# Designing a minibinder against an AraC effector-binding domain-containing protein

The target is an AraC effector-binding domain-containing protein from Methanobacteriaceae.

Target sequence: MKIVEKKIEDQKVAYVPHIDSFSKLPEFIEEVAQLIHDNGLEAVGFPYGSYDNDLEERAENDQIFEVGMPIKDFFADGKPAARLGKLGLKELTAHTVLAARHVGSHKNFNESVREMVNYAIENDYDIVGPITEIYLPASENTPVEEIQTEIHLPVIYMGPKRD

Starting binder: DDDDDDDEEFIREFASAIMELAEEYEDDLDDDDDDEEQELIRGLRSSFGRSLGAATLATFQQIAFVWIIFLSMEGMDEIAEELQELLRRL

Predicted starting complex, target first:
Amino acid sequence: MKIVEKKIEDQKVAYVPHIDSFSKLPEFIEEVAQLIHDNGLEAVGFPYGSYDNDLEERAENDQIFEVGMPIKDFFADGKPAARLGKLGLKELTAHTVLAARHVGSHKNFNESVREMVNYAIENDYDIVGPITEIYLPASENTPVEEIQTEIHLPVIYMGPKRD
Amino acid sequence: DDDDDDDEEFIREFASAIMELAEEYEDDLDDDDDDEEQELIRGLRSSFGRSLGAATLATFQQIAFVWIIFLSMEGMDEIAEELQELLRRL
Repeated sequence: MKIVEKKIEDQKVAYVPHIDSFSKLPEFIEEVAQLIHDNGLEAVGFPYGSYDNDLEERAENDQIFEVGMPIKDFFADGKPAARLGKLGLKELTAHTVLAARHVGSHKNFNESVREMVNYAIENDYDIVGPITEIYLPASENTPVEEIQTEIHLPVIYMGPKRD
Repeated sequence: DDDDDDDEEFIREFASAIMELAEEYEDDLDDDDDDEEQELIRGLRSSFGRSLGAATLATFQQIAFVWIIFLSMEGMDEIAEELQELLRRL
């Protein structure tokens, strides 16, 4: 797995936090997409799920995560979007991540996350926030075993000054 | 609007095909099968058993790709491939 440092620009997201089973995430992405639409907001990126490193240690229906999508603006038709029901709006400030792509249809996603965490430790990074999975669109011709999910691990470099 | 009506018809046909597919896989699952697999199949039926309303075709396709990813991550490659095949017909 190729791990690269990537700078993420300021972005606005619409999201819903959950205490539930992460395996239900496709349903929750449907829900947040509907809430974005119903509030007249415009999605401008790909859906994500985000969680702390202890996701798999929790009981299945007690896992803590959020689902969301980047949005263009907090305004719908010139009005501030109201925070109605479950939907939250927040701005994520520019930050650095270690980024990698998990390839294929396999239950070893946790191994990919473990590899990224080990890379961070070995290369003098501090991990400073939750893991984010970004569900990239694929061509309808992409074989299932070649489908990719992007993993972001937010970090701050704490090692010797080199660049 | 004629384009919106065509999209709604395609979405309904796709949802019907997915529900048939999910029912076939649900019938093949034993009570001893993994809880994640059972929950994914139940969720798939629930998601596409409802009309998605006035959702755009692009939003519908994005949701379907998330389902393919999650089915694939749980090792349910056959149903993930069938779902992707259905997308090719859109």

Every structure and binding outcome here comes from computational prediction, and none has been measured.

## Around helices 2, 3 and 4 of the binder

Q: So if I introduce p.Glu36Asp into the starting binder, does predicted binding go down?

A: No, it holds steady. Binder Glu36, in helix 2, lies near the target's Glu60, which is also negative. Aspartate is one carbon shorter but keeps the charge and stays close to Glu60, so any repulsion presumably remains. The starting design remains the baseline.

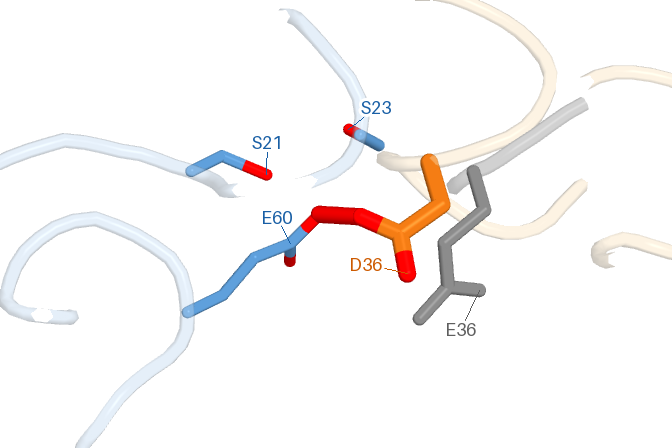
The p.Glu36Asp site near target Ser21, Ser23 and Glu60, with the old side chain in gray, the new one in orange and target residues in blue. These views use one predicted model apiece and draw its polar contacts as dashes; the text goes by what most predictions agree on, which may be fewer bonds.

Q: True or false: p.Phe70Ile strengthens predicted binding to the target.

A: False; predicted binding gets far weaker. Binder Phe70, in helix 3, nestles among the target's Phe22, Leu25, Pro26 and Tyr135. With isoleucine, the complex can no longer be modelled with confidence. Both side chains are hydrophobic, so the likely difference is shape: a short, branched group cannot cover the same surface as a flat ring. Phe70 stays.

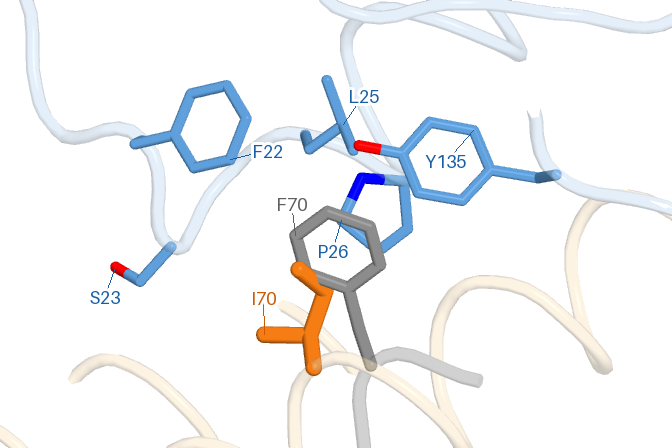
The p.Phe70Ile site with target Phe22, Leu25, Pro26 and Tyr135.

Q: Would you expect p.Glu81Asp to destabilise the modelled binder–target complex?

A: No, its stability likely stays the same. Binder Glu81, in helix 4, rests against target Val144 and near the negative Glu145. The shorter aspartate only grazes Val144 and is no longer close to Glu145, while binder Ala54 picks up a contact with target His37. These changes may offset each other or simply matter little. The baseline is unchanged.

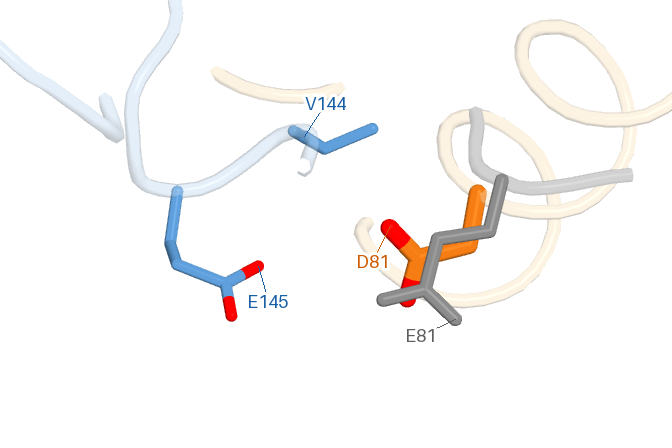
The p.Glu81Asp site beside target Val144 and Glu145.

Q: If I introduce p.Phe65Val, does predicted binding go down?

A: No, it stays about level. Binder Phe65, in helix 3, leans on Ala138 in a target loop. Valine makes only glancing contact with Leu136 and Ala138, and binder Ala80 loses touch with target Val144. This phenylalanine seems to contribute much less than the one at position 70, but replacing it gains nothing, so the mutation is not kept.

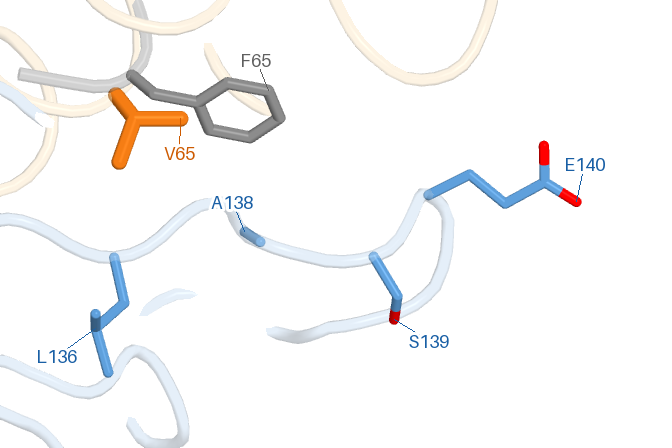
The p.Phe65Val site with target Leu136, Ala138, Ser139 and Glu140.

Q: True or false: p.Ser46Lys improves predicted binding.

A: False; predicted binding is essentially unchanged. Binder Ser46, in helix 2, has no consistent contact with the target. Lysine brings a positive charge toward target Glu27 but merely brushes it, forming no salt bridge. An opposite charge in the neighbourhood is apparently not enough, and the baseline keeps its serine.

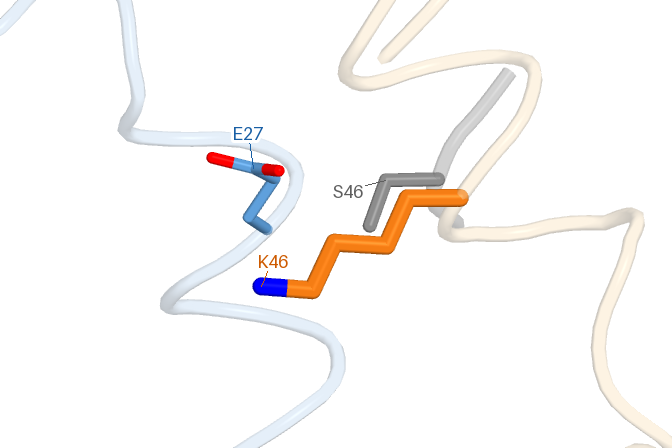
The p.Ser46Lys site near target Glu27.

## Helix 3 and the surface around target Pro26

Q: Would you expect p.Val66Trp to destabilise the modelled complex?

A: Yes, the complex is likely destabilised. Binder Val66 fits against Pro26 and Ile29 on a target helix, one turn along helix 3 from Phe70. The tryptophan variant yields no reliable binding arrangement. A reasonable inference is that its double ring is too bulky for a space that suits valine. Val66 is retained.

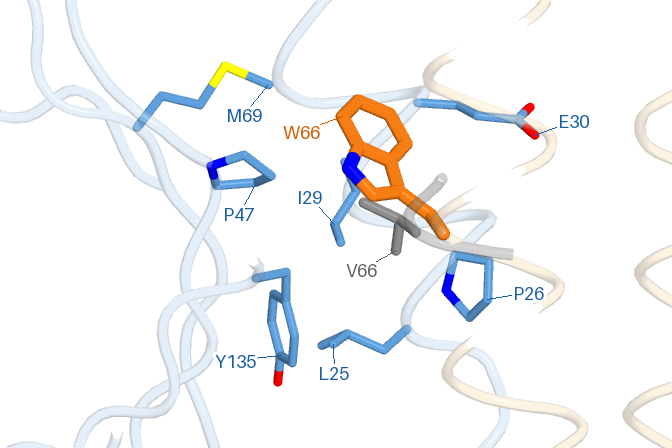
The p.Val66Trp site among target Pro26, Ile29, Pro47 and Tyr135.

Q: So if I introduce p.Phe70Leu, does predicted binding go down?

A: Yes, it drops sharply. Leucine branches farther from the backbone than isoleucine and often substitutes for phenylalanine. Here, though, the ring's contacts with target Phe22, Leu25, Pro26 and Tyr135 again give way to a complex too uncertain to interpret. Both results suggest that this pocket needs the size or flatness of an aromatic ring, and the baseline keeps it.

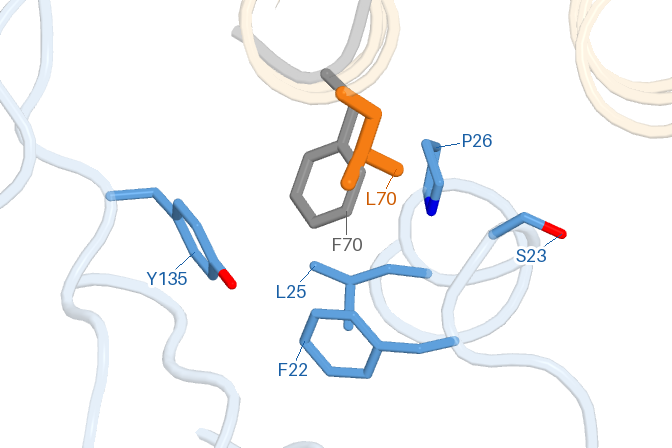
The p.Phe70Leu site with target Phe22, Leu25, Pro26 and Tyr135.

Q: True or false: p.Asp35Gln/p.Ser47Thr/p.Thr59Val/p.Phe70Ala strengthens predicted binding.

A: False; predicted binding is much weaker. In the baseline's helix 2, Asp35 has no stable target partner and Ser47 hydrogen-bonds to target Glu30. In helix 3, Thr59 skims target Ala33 and Phe70 fills its pocket. The variant cannot be placed on the target with confidence. Losing the Phe70 ring is the natural suspect, given the other substitutions there, but this variant cannot separate the four mutations. None is carried forward.

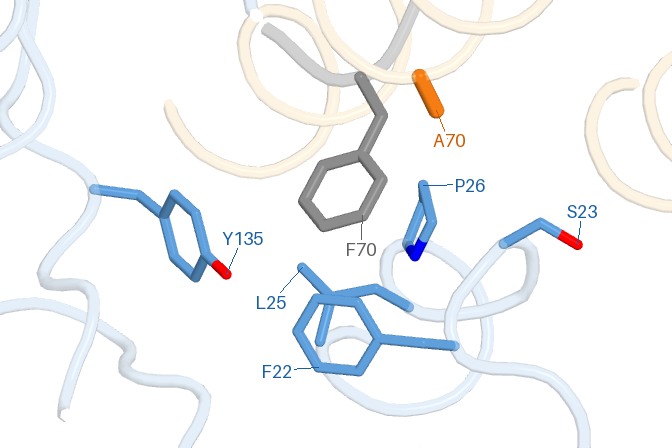
The p.Phe70Ala site in the combined variant, with target Phe22, Leu25, Pro26 and Tyr135.

## Helix 3 and the target's loops

Q: Would you expect p.Phe65Lys to destabilise the modelled complex?

A: Yes, it is likely destabilised, and severely. The phenylalanine's contact with target Ala138 is replaced by no dependable arrangement at all, even though the negative Glu140 lies in the same loop. Since valine is tolerated, losing the ring is an unlikely explanation on its own. The cost may instead come from placing a charge against a nonpolar part of the loop. The baseline stands.

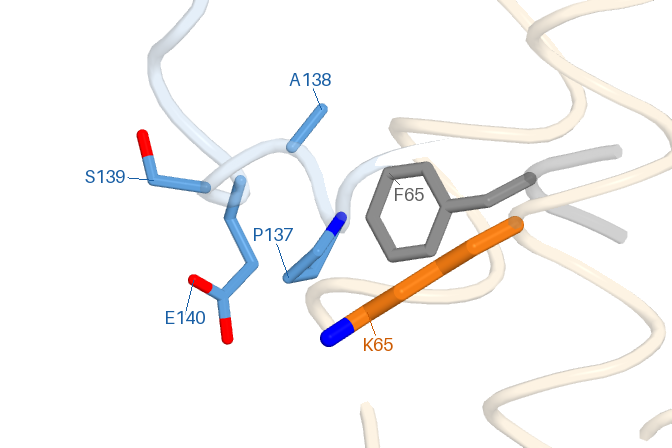
The p.Phe65Lys site with target Pro137, Ala138, Ser139 and Glu140.

Q: If I introduce p.Phe65Tyr, does predicted binding go down?

A: No, it goes up. Tyrosine preserves the ring's contact with target Ala138 and adds a hydrogen bond to that residue's backbone. Its hydroxyl offers a polar partner without a charge, which plausibly explains why it does better than phenylalanine, valine or lysine. This variant becomes the baseline.

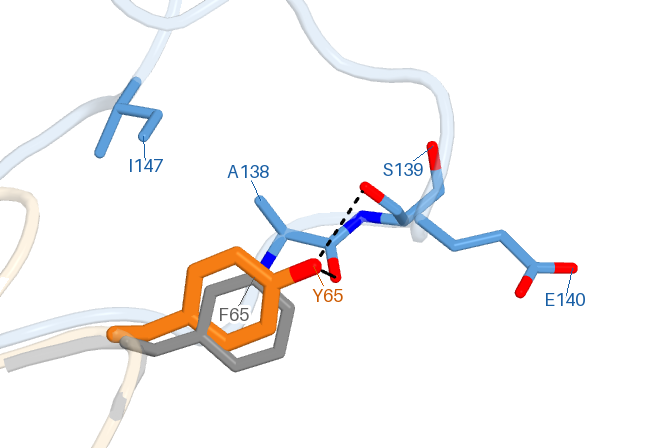
The p.Phe65Tyr site with target Ala138, Ser139, Glu140 and Ile147.

Q: True or false: adding p.Gln62Asn strengthens predicted binding.

A: True, predicted binding improves. In the current baseline, Gln62 of binder helix 3 hydrogen-bonds to the backbone of target Gly45. Asparagine gives up that bond and settles against Phe46 and Pro47 in the same loop. Other contacts appear too: binder Ile63 with target Met69, binder Tyr65 with target Ile147, and binder Trp67 with target Glu30. The shorter side chain may let the whole helix sit more snugly. Asn62 joins Tyr65 in the baseline.

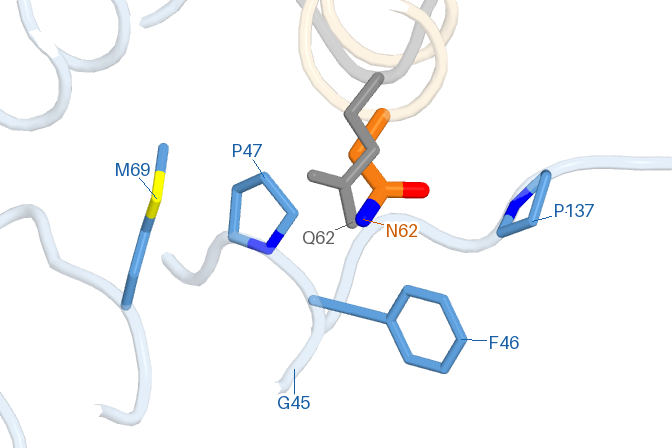
The p.Gln62Asn site with target Gly45, Phe46 and Pro47.

Q: Would you expect p.Asn62Met to destabilise the modelled complex?

A: Yes, it is likely much less stable. Methionine keeps the contact with target Pro47 and reaches Met69, but leaves Phe46. Binder Ile63 loses target Met69, and binder Val66 loses target Pro47. At target Glu30, a hydrogen bond from the backbone of binder Phe48 disappears, while binder Ser47 gains a hydrogen bond and Arg50 a salt bridge. Those gains evidently do not compensate. As with glutamine, a longer side chain may disturb the seating of helix 3, and methionine also lacks the polar amide. Asn62 stays.

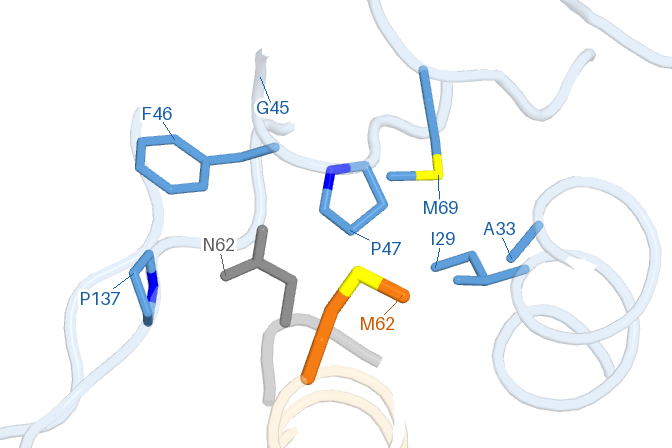
The p.Asn62Met site with target Phe46, Pro47 and Met69.

## The surfaces around target Glu30 and Val144

Q: So if I introduce p.Ser47Glu, does predicted binding go down?

A: Yes, it falls a long way. In this baseline, Ser47 of binder helix 2 only lightly meets target Glu30. Glutamate presses against Glu27 and puts a negative charge near both Glu27 and Glu30. Binder Leu52, Ile63 and Tyr65 also lose their respective contacts with target Glu30, Met69 and Ile147. Repulsion from the acidic helix is the likely cause, and the mutation is dropped.

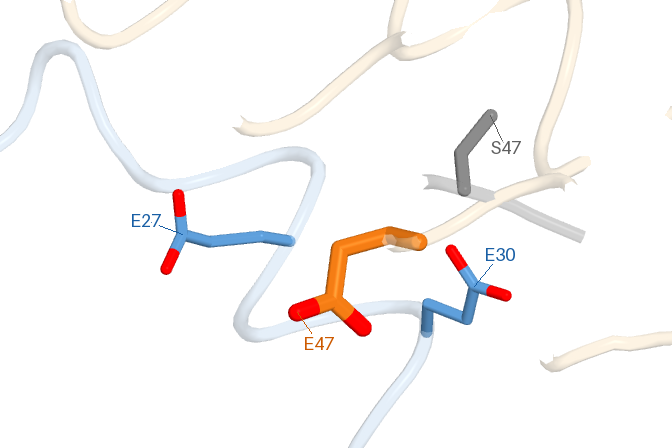
The p.Ser47Glu site facing target Glu27 and Glu30.

Q: True or false: p.Glu39Asp/p.Ile63Val/p.Trp67Phe/p.Gln84Leu strengthens predicted binding.

A: True, predicted binding is stronger. In binder helix 2, Asp39 keeps the contact that Glu39 has with target Lys24 and adds a hydrogen bond to Ser23, while trading one like-charged neighbour, Glu27, for another, Glu60.

In helix 3, Val63 still meets target Glu30 but lacks isoleucine's reach to Ala33 and Met69. Phe67 covers target Pro26 and Glu27 as tryptophan does, but gives up the contact and hydrogen bond with Glu30. In helix 4, Leu84 loses glutamine's hydrogen bond to the backbone of target Thr142 and stays against Val144, a natural partner for a hydrophobic side chain.

Elsewhere, binder Arg88 gains a hydrogen bond to the Thr142 backbone, and binder Ser47 moves against Glu30. Binder Phe48 loses its backbone bond to Glu30, while Asn62 and Tyr65 lose target Phe46 and Ile147, respectively. This mix of gains and losses offers no simple explanation, and no single mutation can take the credit. All four enter the baseline.

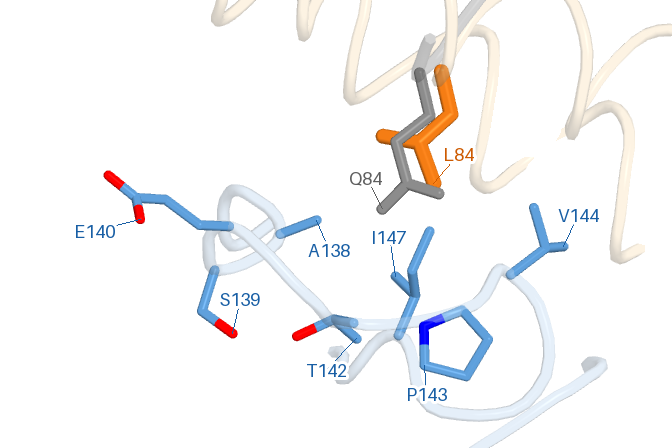
The p.Gln84Leu site in the combined variant, with target Glu140, Thr142, Pro143 and Val144.

Q: Would you expect p.Ser72Leu to destabilise the modelled complex?

A: No, its stability is likely about the same. Ser72, in binder helix 3, has only faint contact with target Ser105, His106 and Val144. Leucine makes hydrophobic contact with Val144 and Ile147, but binder Ala80 loses its own contact with Val144. One contact may simply replace another, and the baseline keeps Ser72.

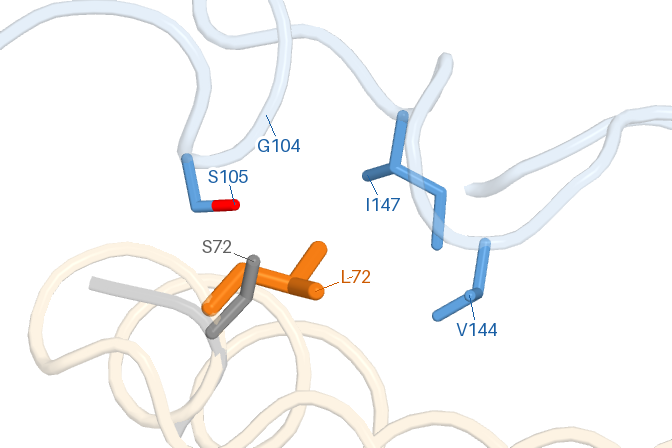
The p.Ser72Leu site with target Ser105, Val144 and Ile147.

## What this target wants from a binder

The best design carries p.Glu39Asp/p.Gln62Asn/p.Ile63Val/p.Phe65Tyr/p.Trp67Phe/p.Gln84Leu. Its interface is modelled with confidence, and its predicted binding is far better than that of the starting binder.

Final binder: DDDDDDDEEFIREFASAIMELAEEYEDDLDDDDDDEEQDLIRGLRSSFGRSLGAATLATFQNVAYVFIIFLSMEGMDEIAEELLELLRRL

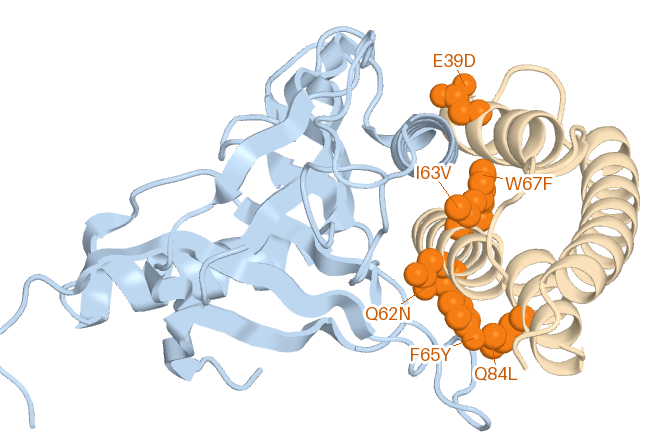
The final complex, with the target in pale blue, the binder in pale orange and the side chains that differ from the start as orange spheres.

The predictions favor an interface built on binder helix 3. Position 70 needs its phenylalanine against target Phe22, Leu25, Pro26 and Tyr135, and position 66 suits a compact valine beside Pro26 and Ile29. Position 65 does best with tyrosine at the Ala138 loop, and position 62 with a short asparagine by Pro47. Binder Ile69, never varied, adds hydrophobic contact with target Tyr135 and Ile147.

Asp39, Val63, Phe67 and Leu84 are favored as a set, with the binder's helix 2 reaching target Ser23 and Lys24 and its helix 4 lying along the Val144 loop. The mutations tried at binder positions 36, 46, 72 and 81 make little predicted difference.

The predictions argue against smaller aliphatic side chains at binder position 70, tryptophan's bulk at 66, lysine at 65 and a long methionine at 62. At position 47, they favor a small, neutral serine over a negative charge facing the target's Glu27 and Glu30.